User: The target is a tail protein from Pseudomonadota.

Target sequence: MASTYITATGDALDLICLRAYGVQAGAVAQVLEANPEIADIAHRLPAGVEIILPDLAVQDQARQPVRLWD

Starting antibody Fv: VH: EVQLVESGGGLVKPGGSLRLSCAASGFTFSDYWMHWVRQTPEKRLEWVATINKEPNNIYFPDSVKGRFTISRDNAKNSLYLQMNSLRAEDTAVYYCAREGSPSSSSFHLYIDVWGQGTTVTVSS VL: DIVMTQTPLSLSVTPGQPASISCKSSQRLVFSERYTFLNWYLQKPGQSPQLLIYYASNRASGVPDRFSGSGSGTDFTLKISRVEAEDVGVYYCMQTYDYPRTFGGGTKVEIK

The two are predicted to dock like this:
């Protein structure tokens, strides 16, 4: 079930996602799809912004090998 | 028609308390952030409090923090302001106010509906 | 706290003539080119305030197109292209960039 987070001044969406979902591939992109108004300011948000935190689509992280960044 | 009707104002001595009520109608009250704004005798507008929908976020300016409490009852379409330790500078007309942003918006950044106001006078 | 300064304190305007009201903030009110957190309200005599302009330039529902808002950064303007008798009252700007939310001191508009 989706939940809602209300920002504090200076919040960054990537850190919000880390706190809410842990390390989850595609979390920031999925949250931006649910919250399109914040895209321009996602790196540094004002206080009082309502962020919908959707239930993330299932990602197959358990079967992904550790990638060697080329 | 969207309406907000405040009540509970009156004359009170410094150090006293009052509880303001706001009855909402004509919209889905539980979908909206709500505010209190006051207007001083000098006609200055001052933001007093904000409460979100659930509620789980509440905001006050330093001038009233610790003395005022905001609450809502979504089942009764009602907003409340408990004012304690009142001071002369709290004398004002108090407006109940509704957030103007659509309920689906991430932003809650303007007021679109104001009540008629209720007068609070703090005097010896 | 963000201080909002309105000028002039009052205007006396001949009907049909334009009016212009300035609002200056003590810091920038813009997070992006799309969002400017400055709103305008009118309080007519004996009434509660009513929304005119949100996000610096968007007219609220039912507001005539003779009202327009502009500006960015710290300097904002409300213009009335042709003042009518029903436009009499006190105009306030309000910032919602941060907490506490703050208002300008008001500009009284009268008919001459």
């Amino acid at each position: 079930m989706a939940s809602t987070y209300i920002t504090a001044t200076g919040d960054a969406l990537d850190l919000i996602c880390l706190r809410a979902y842990g390390v989850q591939a595609g979390a920031v992109a999925q949250v931006l799809e649910a919250n399109p108004e914040i895209a321009d300011i996602a790196h540094r948000l004002p206080a009082g912004v309502e962020i919908i935190l959707p239930d993330l689509a299932v990602q197959d992280q358990a079967r992904q090998p550790v990638r060697l960044w080329d | 028609e969207v309406q907000l009707v405040e009540s509970g104002g009156g004359l009170v001595k410094p150090g006293g308390s009052l509880r303001l009520s706001c009855a909402a109608s004509g919209f889905t009250f539980s979908d909206y952030w709500m505010h209190w704004v006051r207007q001083t005798p000098e006609k200055r507008l001052e933001w007093v409090a904000t409460i979100n929908k659930e509620p789980n976020n509440i905001y006050f300016p330093d001038s009233v923090k610790g003395r005022f409490t905001i609450s809502r009852d979504n089942a009764k379409n009602s907003l409340y302001l408990q004012m304690n330790s009142l001071r002369a500078e709290d004398t004002a007309v108090y407006y109940c106010a509704r957030e103007g942003s659509p309920s689906s918006s991430s932003f809650h950044l303007y007021i679109d509906v104001w009540g008629q106001g209720t007068t609070v006078t703090v005097s010896s | 706290d963000i201080v909002m300064t309105q000028t002039p304190l009052s205007l006396s305007v001949t009907p049909g003539q334009p009016a212009s009201i300035s609002c200056k903030s003590s810091q920038r009110l813009v997070f992006s080119e799309r969002y400017t957190f400055l709103n305008w309200y009118l309080q007519k005599p004996g009434q509660s305030p009513q929304l005119l302009i949100y996000y610096a330039s968007n007219r609220a529902s039912g507001v005539p197109d003779r009202f327009s808002g502009s500006g960015s950064g710290t300097d904002f303007t409300l213009k009335i292209s042709r003042v009518e008798a029903e436009d009499v009252g006190v105009y306030y700007c309000m910032q919602t960039y941060d907490y506490p939310r703050t208002f300008g001191g008001g500009t009284k508009v009268e008919i001459k």

Reply: Every structure and binding outcome here is predicted, and none has been measured.

User: Numbering sequentially along each chain, what does VH Ser106Tyr + VL Ser32Leu do?

Reply: Computed binding goes down, so the starting Fv remains the working design. VH Ser106, in CDR-H3, hydrogen-bonds with target Glu37 and the backbone of target Glu50, while VL Ser32, in CDR-L1, rests against target Asp40. The edited Fv cannot be placed reliably. Larger side chains may crowd these sites, but neither edit can be blamed alone.

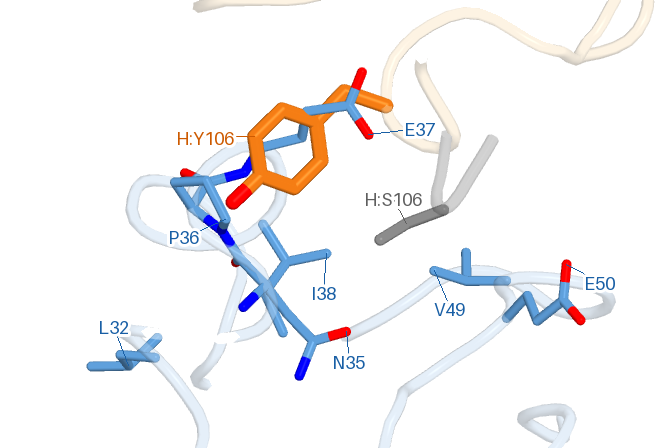
VH Ser106Tyr overlaid on the earlier pose, with the old side chain gray, the new one orange and target residues, including Glu37 and Glu50, blue. Each close-up shows one of several predicted models, with close polar atoms joined by dashes; the text follows the consensus of the predictions, so the two can differ.

User: What about VH Asn57Val + VH Ser106Leu?

Reply: This pair is expected to hurt and is dropped. VH Asn57, in CDR-H2, lies against target Ile6, and leucine at VH 106 replaces a small hydrogen-bonding side chain with a bulky nonpolar one. The new pose is uncertain, so crowding at VH 106 is again only a possibility.

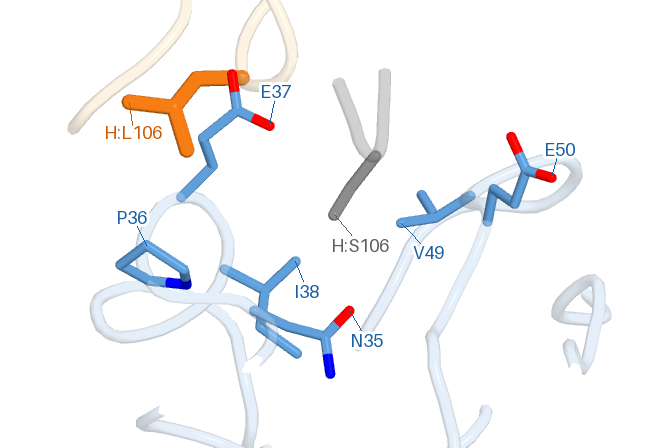
VH Ser106Leu overlaid on the earlier pose, near target Glu37, Ile38, Val49 and Glu50.

User: And VH Tyr59Phe + VL Phe31Tyr?

Reply: Computed binding falls, and neither edit is kept. VH Tyr59, in CDR-H2, only grazes target Ile6 and Gly48, whereas VL Phe31, in CDR-L1, sits against target Ile41 and Pro46. One ring loses a hydroxyl and the other gains one. Without a dependable pose, the contacts cannot say which matters.

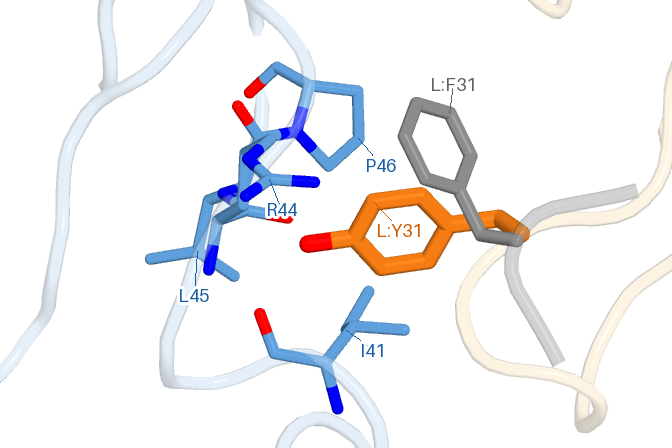
VL Phe31Tyr overlaid on the earlier pose, with target Ile41, Arg44, Leu45 and Pro46.

User: How does VL Tyr35Asn fare?

Reply: Computed binding is about the same, so the working design keeps tyrosine. This CDR-L1 residue hydrogen-bonds to the backbone of target Glu37. Asparagine can also form hydrogen bonds but has less reach, and the model is too uncertain to show whether it finds a partner.

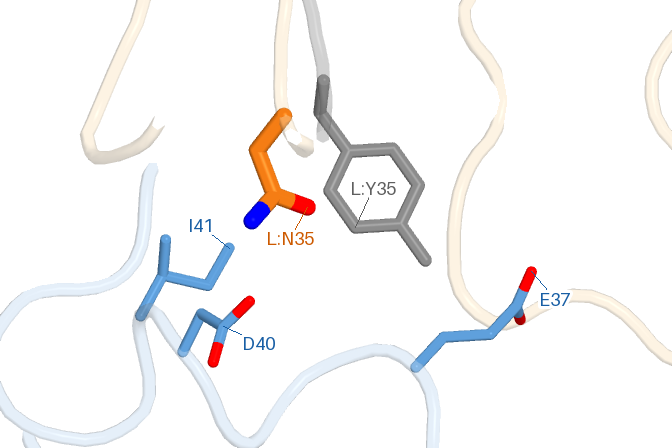
VL Tyr35Asn with target Glu37, Asp40 and Ile41.

User: What happens with VH Trp33Gln + VL Arg34His?

Reply: Together they lower computed binding and are set aside. VH Trp33, in CDR-H1, covers target Ile6 and Gly48, and VL Arg34, in CDR-L1, forms a salt bridge with target Asp40. No trustworthy pose emerges. Glutamine lacks the broad ring and histidine is mostly uncharged, so either edit could be responsible.

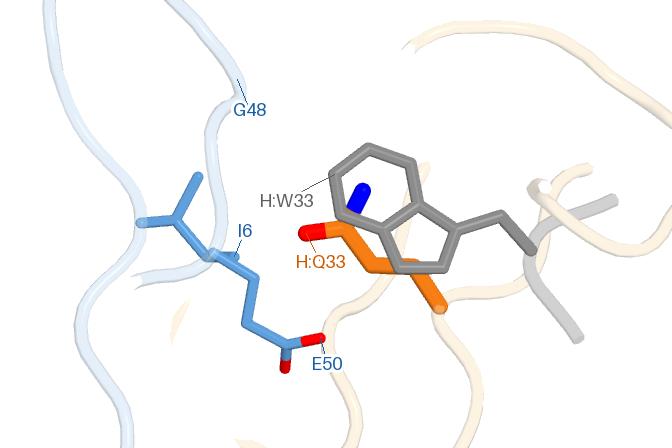
VH Trp33Gln with target Ile6, Gly48 and Glu50.

User: What does VH His108Thr do?

Reply: It leaves computed binding roughly level and is not adopted. VH His108, in CDR-H3, hydrogen-bonds to target Glu50. With threonine, the Fv docks differently and this position merely brushes target Arg19, so the comparison says little about the value of the original bond.

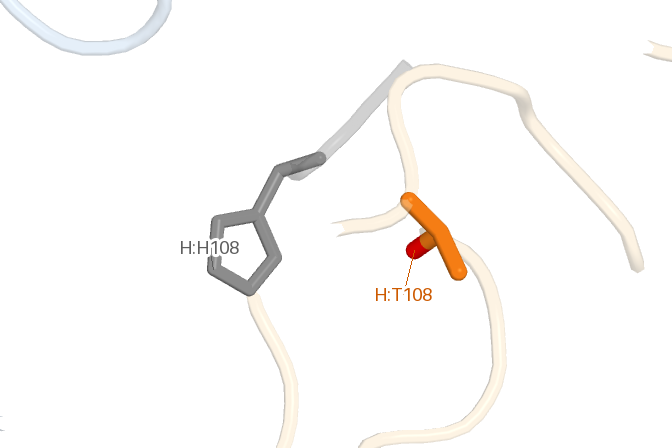
VH His108Thr with the old binder overlaid on the new pose and no target residue near enough to draw.

User: And VH Ser105Thr + VL Tyr35Arg?

Reply: Computed binding goes down, and the working design stands. VH Ser105, in CDR-H3, hydrogen-bonds to target Glu37, whose backbone also bonds with VL Tyr35. The edits add a branching methyl at one site and trade a ring for a flexible charged chain at the other. The resulting placement is unreliable, leaving the cause open.

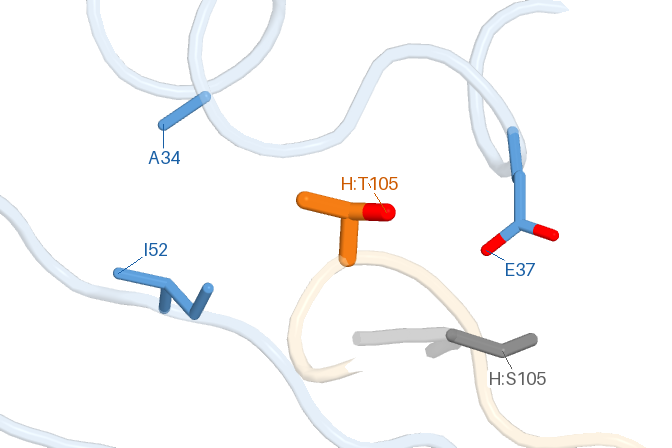
VH Ser105Thr overlaid on the earlier pose, with target Ala34, Glu37 and Ile52.

User: What about VH Trp33Leu on its own?

Reply: It is expected to hurt, so tryptophan stays. Its ring lies over target Ile6 and Gly48, while the leucine design has no well-defined pose. Since leucine is also hydrophobic, the site probably favors a large, flat side chain. That would fit the earlier glutamine design too.

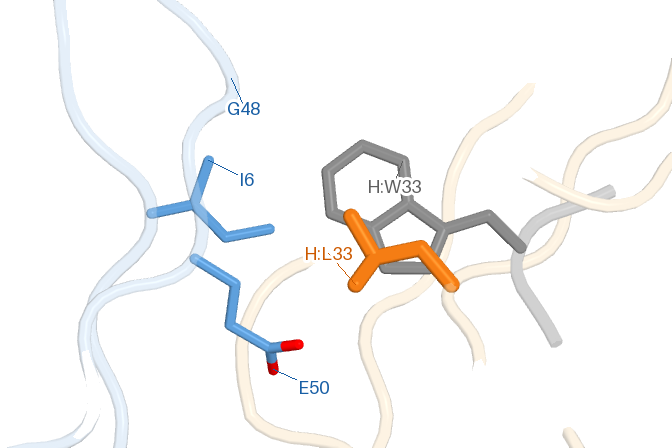
VH Trp33Leu with target Ile6, Gly48 and Glu50.

User: How does VH Ser106Thr compare?

Reply: Computed binding hardly moves, and serine is retained. Whether its hydrogen bonds with target Glu37 and Glu50 survive is unclear, because the new pose is doubtful. Threonine stays small and keeps a hydroxyl, which may explain why it is tolerated when the pairs containing tyrosine or leucine here are not.

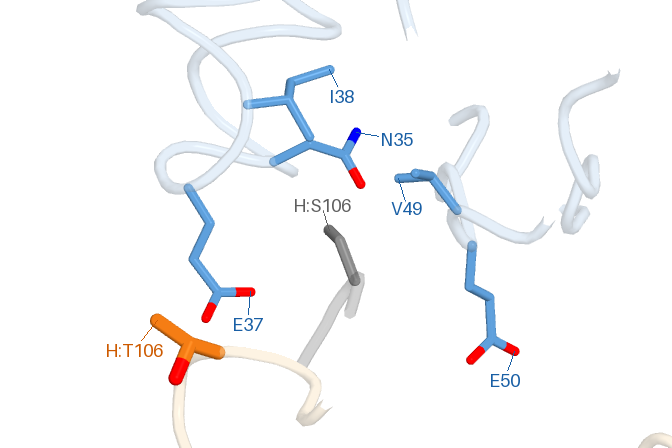
VH Ser106Thr overlaid on the earlier pose, near target Glu37, Ile38, Val49 and Glu50.

User: And next door, VH Ser105Asp?

Reply: The edit is expected to make little difference and is not carried forward. Serine hydrogen-bonds to target Glu37, but aspartate has no consistent partner, and the Fv takes another pose. Repulsion between the acidic side chains could contribute to that move.

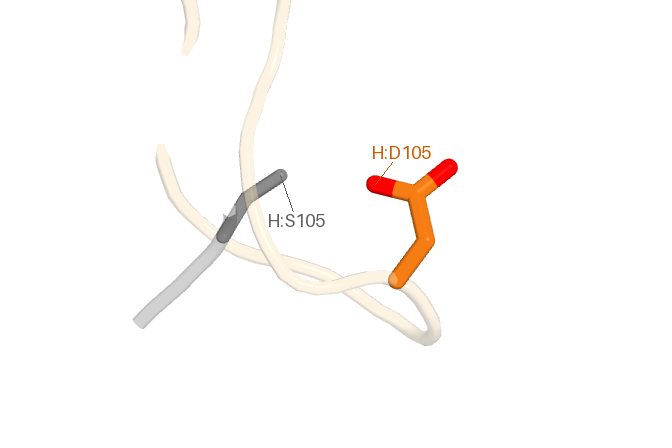
VH Ser105Asp with the old binder overlaid on the new pose and no target residue within drawing range.

User: What does VL Tyr97Trp do?

Reply: Computed binding goes up, and this becomes the working design. Tyrosine at this CDR-L3 position only skims target Pro46. Tryptophan nestles against target Thr9, Gly10, Arg44, Leu45 and Pro46, and its backbone hydrogen-bonds with that of target Ala47. The larger ring system plausibly spans loop surface that tyrosine leaves uncovered.

Nearby, VL Phe37 now meets target Ile41, VL Asp98 meets target Thr9, and VL Arg101 hydrogen-bonds to the backbone of target Ala47. In exchange, VL Phe31 leaves target Ile41 and Pro46, and VL Tyr35 loses its bond to the backbone of target Glu37.

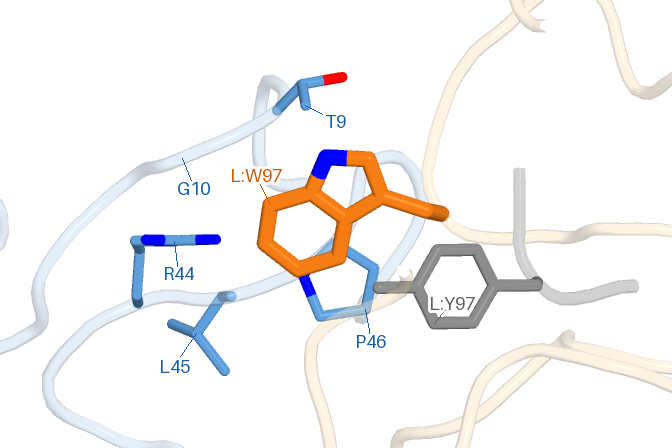
VL Tyr97Trp with target Thr9, Gly10, Arg44, Leu45 and Pro46.

User: What about VH Phe107Ile?

Reply: Computed binding rises sharply, and the edit joins the working design. Phenylalanine at this CDR-H3 position contacts target Glu37, Ile38, Ile41 and Val49, and isoleucine keeps all but Ile41. VH Trp33 gains a hydrogen bond to target Glu50, VL Ser32 gains one to target Asp40, and VL Phe31 settles against target Arg44.

Meanwhile, VH Ser105 loses its bond to target Glu37, and the backbone of VH Ser106 releases target Glu37 and Glu50. A smaller, branched hydrophobic side chain may let the surrounding loops seat better, though this trade of contacts does not fully explain so large a gain.

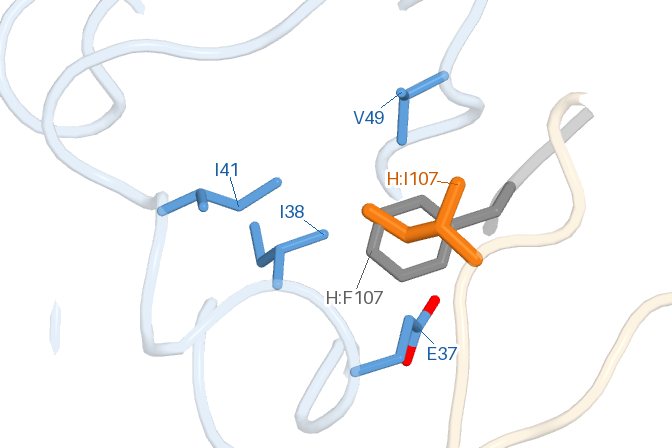
VH Phe107Ile with target Glu37, Ile38, Ile41 and Val49.

User: How does VH Ser104Met + VL Trp97Met fare?

Reply: The pair is expected to hurt badly and is discarded. VH Ser104, in CDR-H3, lightly touches target Pro36 and Glu37, and methionine there just grazes Glu37. VL Met97 holds none of tryptophan's contacts with the target loops around Thr9 and Pro46. The pose shifts, and VL Tyr35 comes away from target Asp40. Losing the tryptophan ring is the likelier cause, although this design does not isolate it.

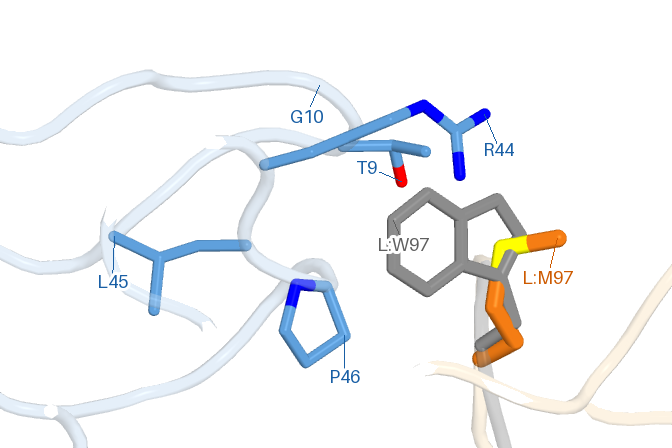
VL Trp97Met with target Thr9, Gly10, Arg44, Leu45 and Pro46.

User: And VL Glu33Lys?

Reply: Computed binding is essentially unchanged, so glutamate stays. Neither side chain makes lasting contact with the target from this CDR-L1 position, which probably explains why reversing the charge matters so little.

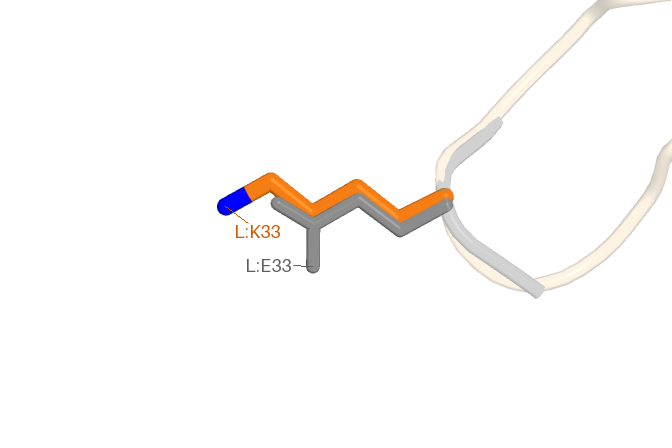
VL Glu33Lys, with no target residue close enough to show.

User: What happens with VH Ser103Thr + VL Phe31Tyr?

Reply: This pair is expected to help, and both edits enter the working design. VH 103, in CDR-H3, brushes target Glu37 before and after, and either ring at VL 31 lies against target Arg44. The contacts therefore do not explain the gain, and neither edit can take sole credit.

VL Phe31Tyr also appears in an earlier pair that lowers computed binding. There it has a different companion edit and starts beside target Ile41 and Pro46. A hydroxyl might suit the more polar surroundings of target Arg44 better, but that is conjecture.

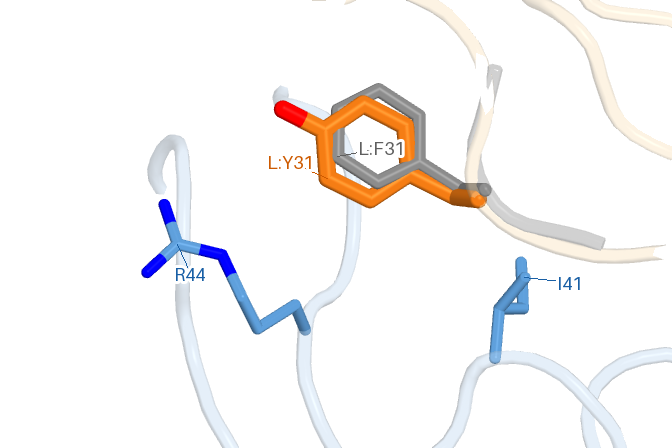
VL Phe31Tyr with target Ile41 and Arg44.

User: What does VH Ser106Asp do?

Reply: Computed binding drops steeply, so serine stays. By now serine only just reaches target Glu37, and aspartate does the same. However, the pose shifts, and VL Arg34 loses its packing and salt bridge with target Asp40, along with its hydrogen bond to the backbone of target Glu37. A negative charge near that glutamate may push the Fv out of place, disrupting contacts on the other chain.

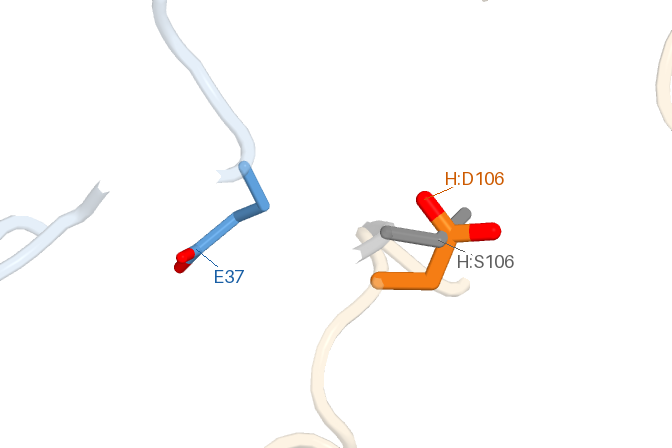
VH Ser106Asp with target Glu37.

User: Which design comes out best overall?

Reply: It is the one carrying VH Ser103Thr + VH Phe107Ile + VL Phe31Tyr + VL Tyr97Trp. Its computed binding is far above that of the starting Fv, and its interface is predicted with confidence.

Final sequence: VH: EVQLVESGGGLVKPGGSLRLSCAASGFTFSDYWMHWVRQTPEKRLEWVATINKEPNNIYFPDSVKGRFTISRDNAKNSLYLQMNSLRAEDTAVYYCAREGSPTSSSIHLYIDVWGQGTTVTVSS VL: DIVMTQTPLSLSVTPGQPASISCKSSQRLVYSERYTFLNWYLQKPGQSPQLLIYYASNRASGVPDRFSGSGSGTDFTLKISRVEAEDVGVYYCMQTWDYPRTFGGGTKVEIK

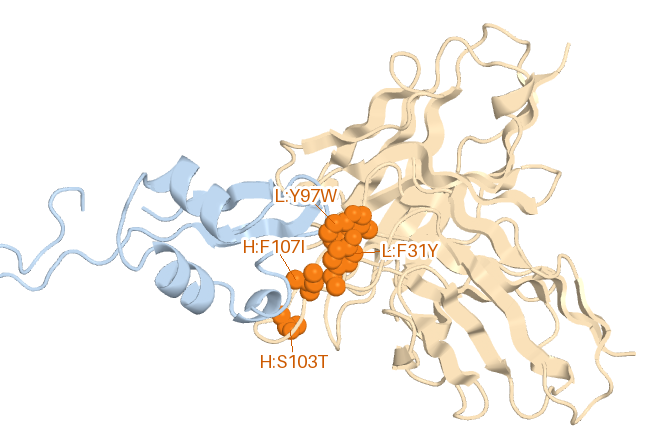
The whole final complex, with the target pale blue, the binder pale orange and the side chains that differ from the start as orange spheres.

User: So what does this target want from a binder?

Reply: The predictions favor broad aromatic side chains at two sites: VL Trp97 against the target loops around Thr9 and Pro46, and VH Trp33 over target Ile6 and Gly48, with a hydrogen bond to target Glu50. At VH 107, against target Glu37 and Val49, they prefer compact, branched isoleucine to phenylalanine.

Around that packing, they favor polar or positive partners for the target's acids. VH Lys53 pairs with target Glu50, VL Arg34 and VL Ser32 engage target Asp40, and VL Arg34 and VL Tyr35 bond to the backbone of target Glu37. VL Tyr31, against target Arg44, and VH Thr103 are supported only as a pair.

They argue against shrinking either tryptophan and against aspartate at VH 106. Bulk at VH 106 also looks unfavorable, though that evidence comes from paired edits, so a small, uncharged side chain is the best-supported choice there.